# Side-chain preferences of a nanobody against ApaG

An arginine on one strand of the bacterial Co2+/Mg2+ efflux protein ApaG places a positive charge beside a hydrophobic patch, and the nanobody (VHH) examined here spans both. All structures and effects described are computed from models of the interface, not measured.

Target sequence: MNNVEIISNIIYLENQSDPSLPLHMFSYNIEIENKLDDSIQLLNRHWEITDGNGVMNIVNGKGVVGLQPIIEQNEKFSYSSFCPIPTEFGIMNGWYEMKTSSGMSFKANIPTINLFTPTSKKN

Starting nanobody: QVQLQESGGGLVQAGGSLRLSCAASGSTISGYLMGWYRQAPGKQRELVAVIYRRATIYADSVKGRFTISRDNAKNTVYLQMDSLRPEDTAVYYCNAEPLYGDAETYWGQGTQVTVSS

Predicted structure:
């Protein structure tokens, strides 16, 4: 549904990373805005996380941060979580599985999130 | 599958300490992002602490008072809670987040912590 808008913000957590392991920790914040004429409930999340070695890992889970929030018309829901990767670069793709109060199920696609450490950023 | 069982909750006076344990069975926890969350009545569940390998992350409200740790040999995660305040009163849940594969997110049943003034 094009009337569910998703914005992401990503932060590299240098103090919680250890390149010698290797471990690069990112925090991501997701904001979901419901512009549909109906309320929606976030039921499940799907993430495809690709690291700089080209290894893709899939996460399927119920809800987000232990919640299956109901988002009313013209309201927003936001949350933060973490994504560790072993490389200085990675990509997160995904979607949320949603259901309207009228019973329609749909996928709300998440814009691609690029994971860059400060030293890996493009000139 | 992973099953998570919390223990160590109870009633404690303000300024006191408690140690929560989260024993895992069914699979090793070494590959999971492990955490503690809490939920007070009428509030949303909130993050308390997360541990992955040697990395730890704490909510600002508990930094300096709480310590998350793990013992991979015992397949157990701990939350040491010092200098407890009435505001720390909540049900505390252990959480295991998968990083790979088709594994689901796992939650424990919760353990009640009550801090009296």
């Amino acid at each position: 549904m094009n009337n569910v808008e998703i914005i992401s913000n990503i932060i590299y957590l240098e103090n919680q990373s250890d390149p010698s392991l290797p471990l690069h920790m990112f925090s991501y914040n997701i904001e979901i805005e419901n512009k549909l004429d109906d309320s929606i409930q976030l039921l499940n999340r799907h993430w495809e996380i690709t690291d700089g070695n080209g290894v893709m890992n899939i996460v399927n889970g119920k809800g987000v941060v232990g919640l299956q929030p109901i988002i009313e018309q013209n309201e927003k829901f936001s949350y933060s979580s973490f994504c560790p990767i072993p490389t200085e670069f990675g990509i997160m793709n995904g979607w949320y599985e949603m259901k309207t109060s009228s019973g329609m199920s749909f996928k709300a696609n998440i814009p691609t999130i690029n994971l860059f450490t400060p030293t890996s950023k493009k000139n | 599958q992973v099953q998570l069982q919390e223990s160590g909750g109870g009633l404690v006076q303000a300024g006191g300490s408690l140690r929560l344990s989260c024993a895992a069975s069914g699979s090793t926890i070494s590959g999971y992002l492990m955490g503690w969350y809490r939920q007070a009545p009428g509030k949303q569940r909130e993050l308390v602490a997360v541990i992955y390998r040697r990395a730890t992350i704490y909510a600002d409200s508990v930094k300096g008072r709480f310590t998350i740790s793990r013992d991979n040999a015992k397949n157990t995660v701990y939350l040491q809670m010092d200098s407890l305040r009435p505001e720390d009163t909540a049900v505390y849940y252990c959480n295991a987040e998968p990083l790979y594969g088709d594994a689901e997110t796992y939650w424990g049943q919760g353990t009640q912590v009550t801090v009296s003034s």

Numbering is sequential along each chain rather than by an antibody scheme. Each variant is compared with the parent sequence, the best design up to that point. Mutated positions belong to the binder, and the residues they contact belong to the target.

## CDR3 and CDR2 across the target strands

P98->Q replaces a CDR3 proline that only grazes V59. Computed binding goes down. The glutamine finds no stable partner, and binder R53 loses its hydrogen bond to the backbone of target P22, although binder Y100 gains one to that of P84. Removing proline may loosen the loop in this background.

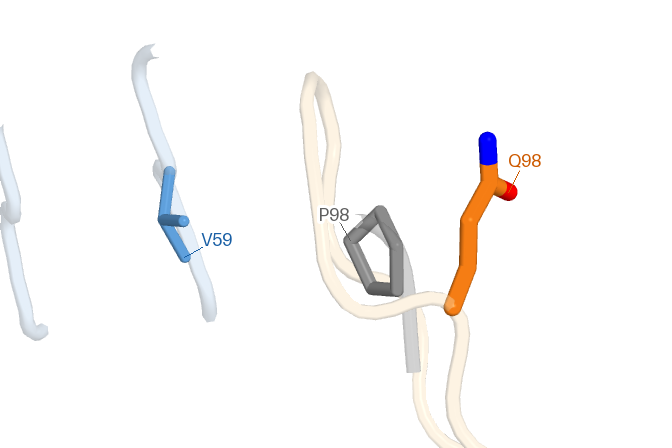
P98->Q near target V59, with the old side chain gray, the new one orange and target residues blue. These views use one predicted model apiece and draw its polar contacts as dashes; some don't hold up in repeat predictions, and the text doesn't count them.

G101->Y adds an aromatic ring where glycine lightly touches I58 and V59. The modelled interaction is essentially unchanged, and the parent sequence stays. The tyrosine merely brushes N57 and I58, so its bulk seems to add little useful contact.

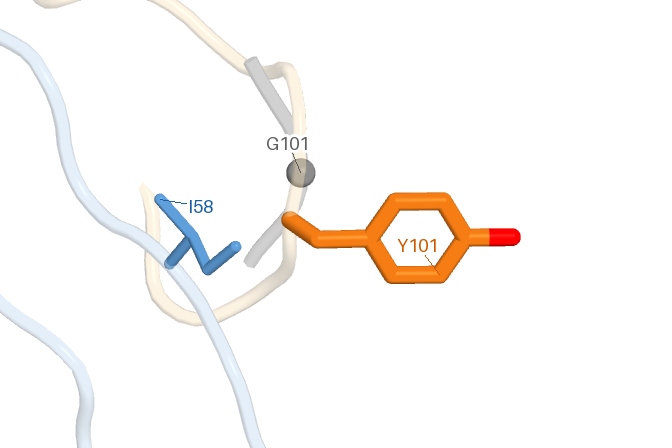
G101->Y beside target I58.

T56->V + I57->Y + G101->A + D102->A alters both loops. Binder I57 rests against Q16 and F82, while T56 skims Q16, G101 skims I58 and V59, and D102 skims I58 and N60. The variant is a poorer predicted binder. The tyrosine additionally reaches L13 and the framework gains contacts, but binder R53 again loses its hydrogen bond. No single mutation can be blamed.

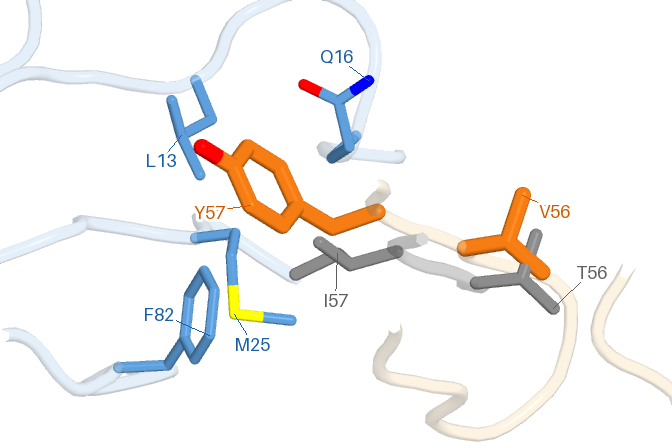
I57->Y and T56->V with target L13, Q16, M25 and F82.

## The target arginine and the hydrophobic patch

T105->D changes a CDR3 threonine that hydrogen-bonds to target R45. The mutation is computed to be favorable and enters the parent sequence. Aspartate forms a salt bridge with the arginine, probably helping by adding charge attraction at a similar side-chain length. Binder I57 also gains contact with M25.

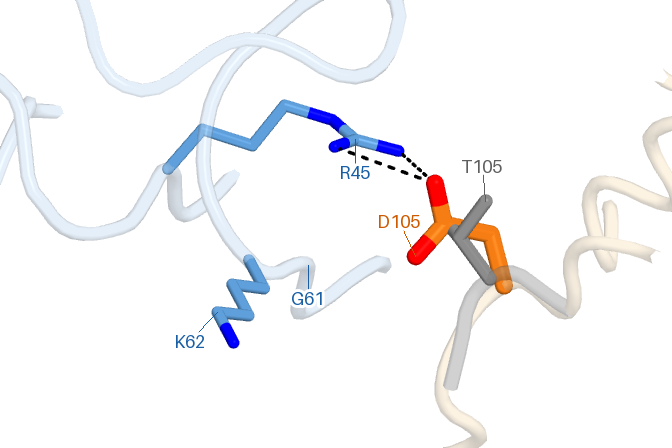
T105->D with target R45, G61 and K62.

Y52->K exchanges the CDR2 ring that lies against L23, M25 and P84 for a flexible, charged chain. Computed binding goes down sharply, and the complex can no longer be placed reliably. Lysine presumably cannot cover this nonpolar surface as a ring does, and burying its charge would be costly.

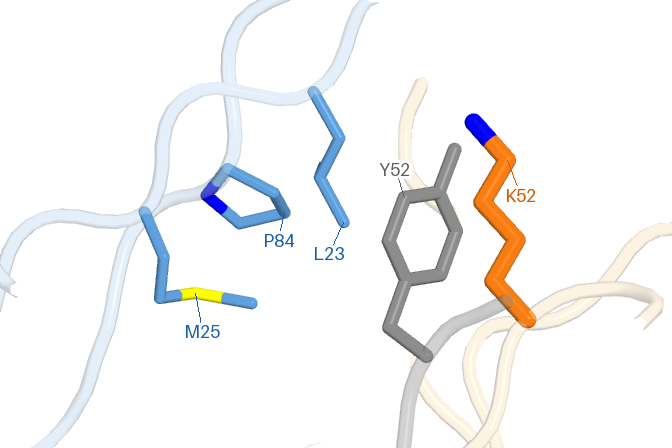
Y52->K with target L23, M25 and P84.

## The CDR3 tip and the flank of CDR2

Y100->K replaces a CDR3 tyrosine that leans on target N57. The result is a better predicted binder and becomes the parent sequence. Lysine leans on the same asparagine, so the ring appears dispensable, but the contacts do not explain the gain.

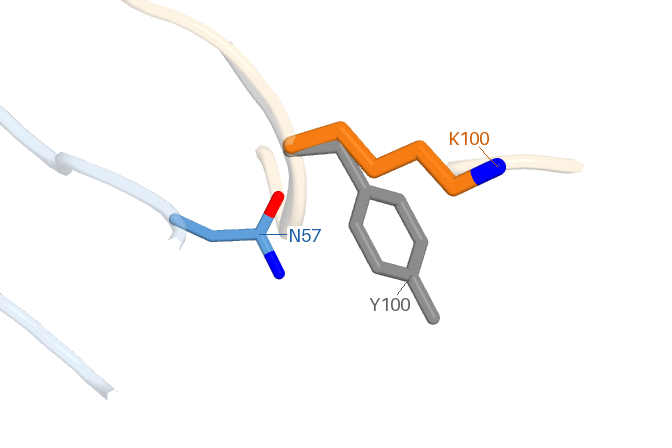
Y100->K beside target N57.

G101->F puts a ring on the glycine, which now grazes only I58. The modelled interaction gets weaker. This happens even though phenylalanine settles against I58 and binder D102 gains a hydrogen bond to N60. The cause is unclear, but neither ring tried here improves on glycine.

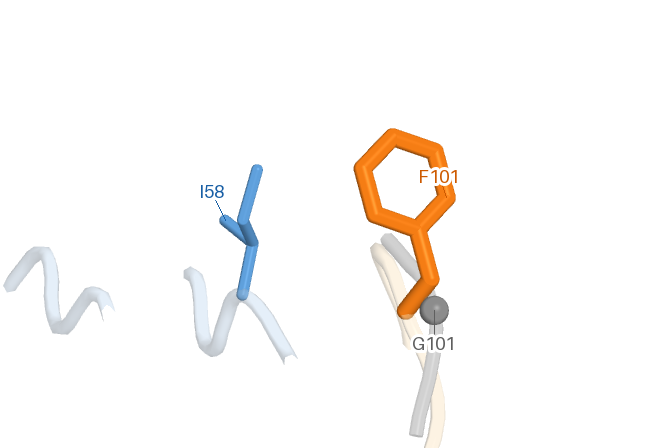
G101->F beside target I58.

R53->L + I57->M + K100->W + D105->E changes an arginine that contacts L21 and the P22 backbone, an isoleucine on Q16, M25 and F82, the lysine on N57, and the aspartate paired with target R45. The combination is computed to be strongly unfavorable. The binder shifts, with methionine lying on S80, S81 and F82 and tryptophan on I49, N57, V59 and P84. The position 105 salt bridge, the P22 hydrogen bond and the contact of binder L47 with F82 all disappear, and these losses probably outweigh the new packing.

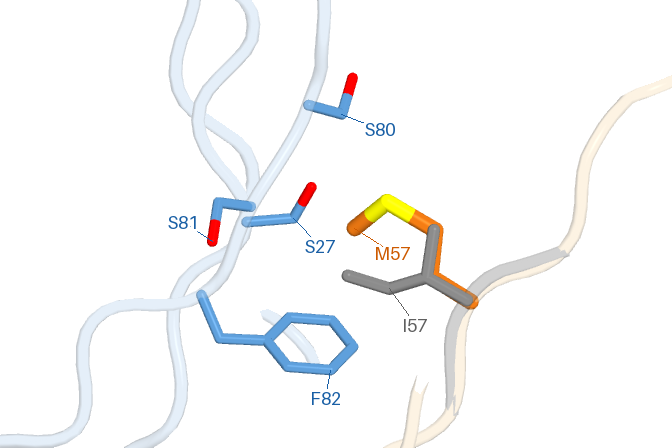
I57->M with target S27, S80, S81 and F82, the old binder superimposed on the new pose.

L99->D introduces a charge where a CDR3 leucine sits against P84. Computed binding goes down. Aspartate hardly reaches the proline, and binder L33 makes contact there instead. A short carboxylate is likely a poor partner for this nonpolar ring.

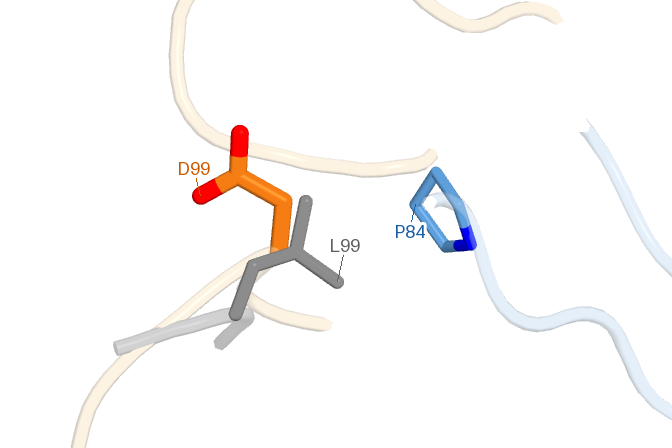
L99->D beside target P84.

I57->R lengthens and charges the CDR2 side chain nestled among Q16, M25 and F82. This variant is a much poorer predicted binder. Arginine hydrogen-bonds to S27 and still touches F82, but the binder moves, separating its L47 from F82, Y52 from L23 and Q44 from L67. The patch seems to suit a compact hydrophobic residue better.

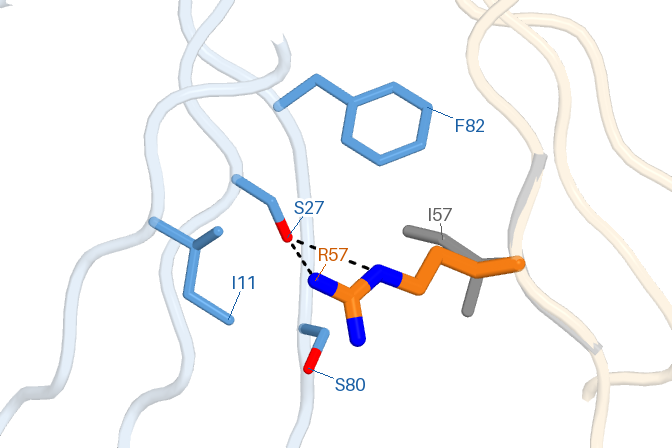
I57->R with target I11, S27, S80 and F82, the old binder overlaid on the new pose.

## CDR3 along the target strand from N57 to N60

E97->L + P98->Q + D102->N + A103->G remodels CDR3. Binder E97 forms a salt bridge with target R45, while P98 grazes V59, D102 grazes I58, and A103 grazes V59 and N60. The modelled interaction gets stronger, and all four mutations join the parent sequence.

Leucine gives up the salt bridge to lie against V59, and Q98 and N102 remain peripheral. G103 makes backbone-to-backbone hydrogen bonds with I58 and N60, and binder G101 bonds to N57. Framework Y37 and binder R45 gain contacts with V65 and L67 respectively, while K100 leaves N57. Closer pairing with the strand plausibly helps, but no mutation can be credited individually. P98->Q, unfavorable alone, is evidently acceptable in this combination.

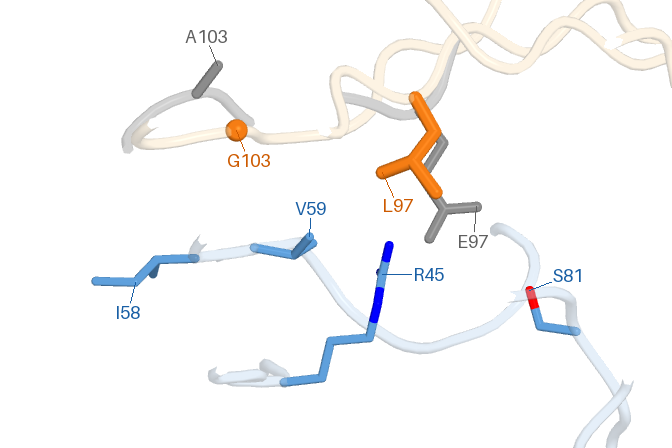
A103->G and E97->L with target R45, I58, V59 and S81.

A55->G + Q98->I + N102->M + E104->D changes a CDR2 alanine that sits against Q16, along with CDR3 residues in slight contact with V59, I58 and N60 respectively. Computed binding drops steeply. None of the new residues makes firm contact, and binder R53, L97 and G101 lose their interactions with P22, V59 and N57. The mutations may together unsettle both loops.

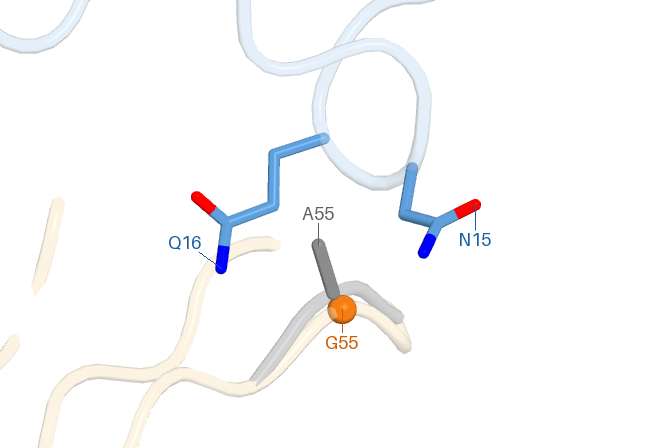
A55->G with target N15 and Q16, the old binder superimposed on the new pose.

## Polar contacts and the surface around F82

D105->A removes the carboxylate paired with target R45. The modelled interaction gets much weaker. Alanine has no lasting contact, and binder Y37, R45 and L97 lose their packing despite new backbone hydrogen bonds from CDR3. With leucine at 97, the aspartate was the only acid paired with this arginine, which may explain the size of the loss.

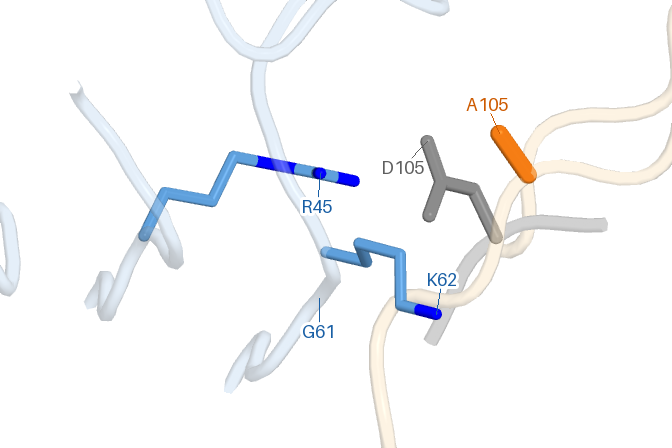
D105->A with target R45, G61 and K62.

V50->F enlarges a CDR2 valine that rests on F82. The mutation is computed to be unfavorable. Phenylalanine keeps that contact and adds M25, while binder L33 reaches P84. The contacts offer no clear explanation, though the ring may crowd an already occupied patch.

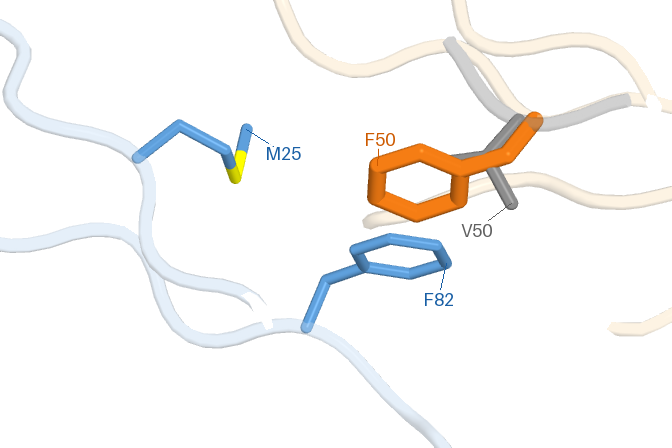
V50->F with target M25 and F82.

R53->M + I57->V + L99->N + D105->E replaces the arginine on L21 and P22, the isoleucine on Q16, M25 and F82, the leucine on P84, and the aspartate on target R45. The variant is a far poorer predicted binder. Methionine touches L21 and L23 but lacks the P22 hydrogen bond, valine misses M25, and asparagine only skims N57 and P84. Glutamate keeps the salt bridge, but binder G103 loses its bond to N60. Several small losses probably accumulate.

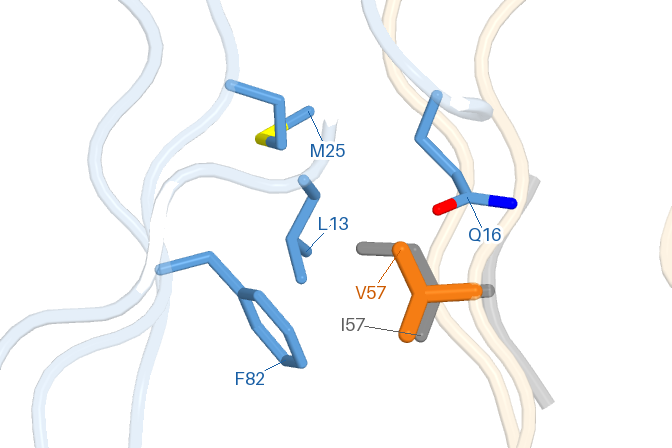
I57->V with target L13, Q16, M25 and F82.

E104->H changes a CDR3 glutamate at the margin of N60. Computed binding holds about level, so the mutation is not kept. Histidine hydrogen-bonds to the N60 backbone, perhaps gaining little over bonding with water.

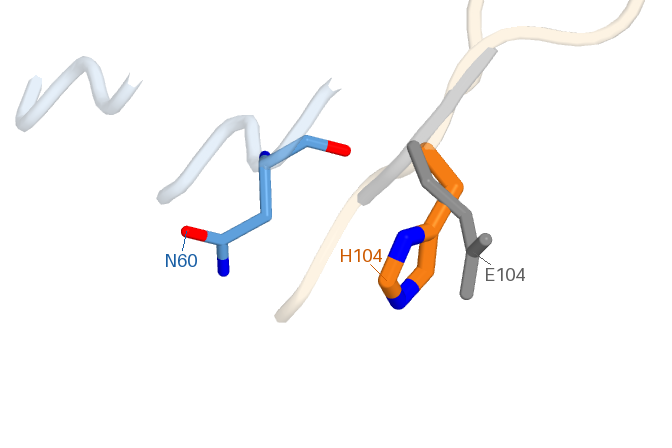
E104->H beside target N60.

D105->Q substitutes a longer, neutral amide for the aspartate bridging to target R45. It is computed to be highly unfavorable, and no dependable binding pose emerges. As with alanine, the missing negative charge is the likely cause.

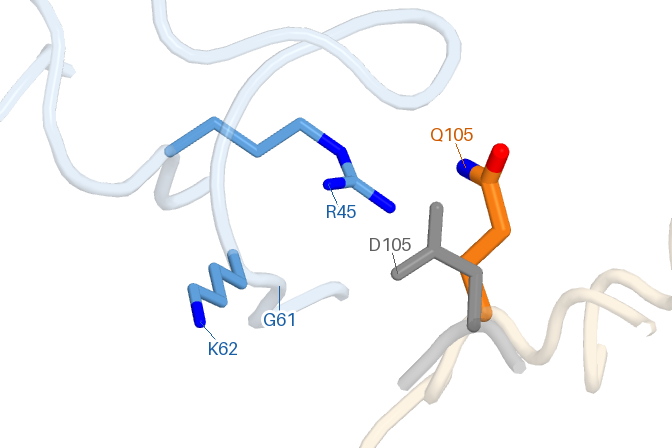
D105->Q with target R45, G61 and K62.

## The interface as a whole

The best design carries E97->L + P98->Q + Y100->K + D102->N + A103->G + T105->D. It is a far better predicted binder than the starting nanobody, and its interface is modelled with confidence.

Final sequence: QVQLQESGGGLVQAGGSLRLSCAASGSTISGYLMGWYRQAPGKQRELVAVIYRRATIYADSVKGRFTISRDNAKNTVYLQMDSLRPEDTAVYYCNALQLKGNGEDYWGQGTQVTVSS

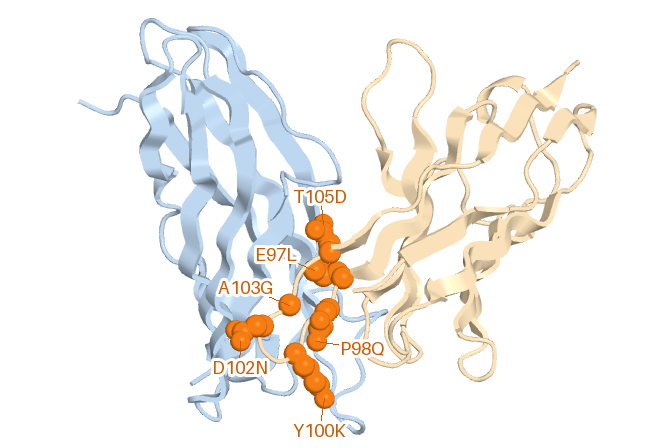
The final complex, with the target pale blue, the binder pale orange and side chains that differ from the start as orange spheres.

The predictions favor aspartate at binder position 105, opposite target R45. Neutral residues do worse, and glutamate appears only in unfavorable combinations.

On the target patch formed by L23, M25, F82 and P84, they favor a ring at binder position 52 and aliphatic side chains at 50, 57 and 99, with framework L47 alongside. Charges at 52, 57 or 99 and extra bulk at 50 all lower computed binding. Binder R53 holds the neighboring L21 and P22, although its contribution is never isolated.

Along target N57 to N60, the favored CDR3 pairs through its backbone, with glycines at 101 and 103 and leucine at 97 against V59. Lysine is preferred to tyrosine at 100, for unclear reasons. Rings at 101 and an added hydrogen bond at 104 bring no predicted gain.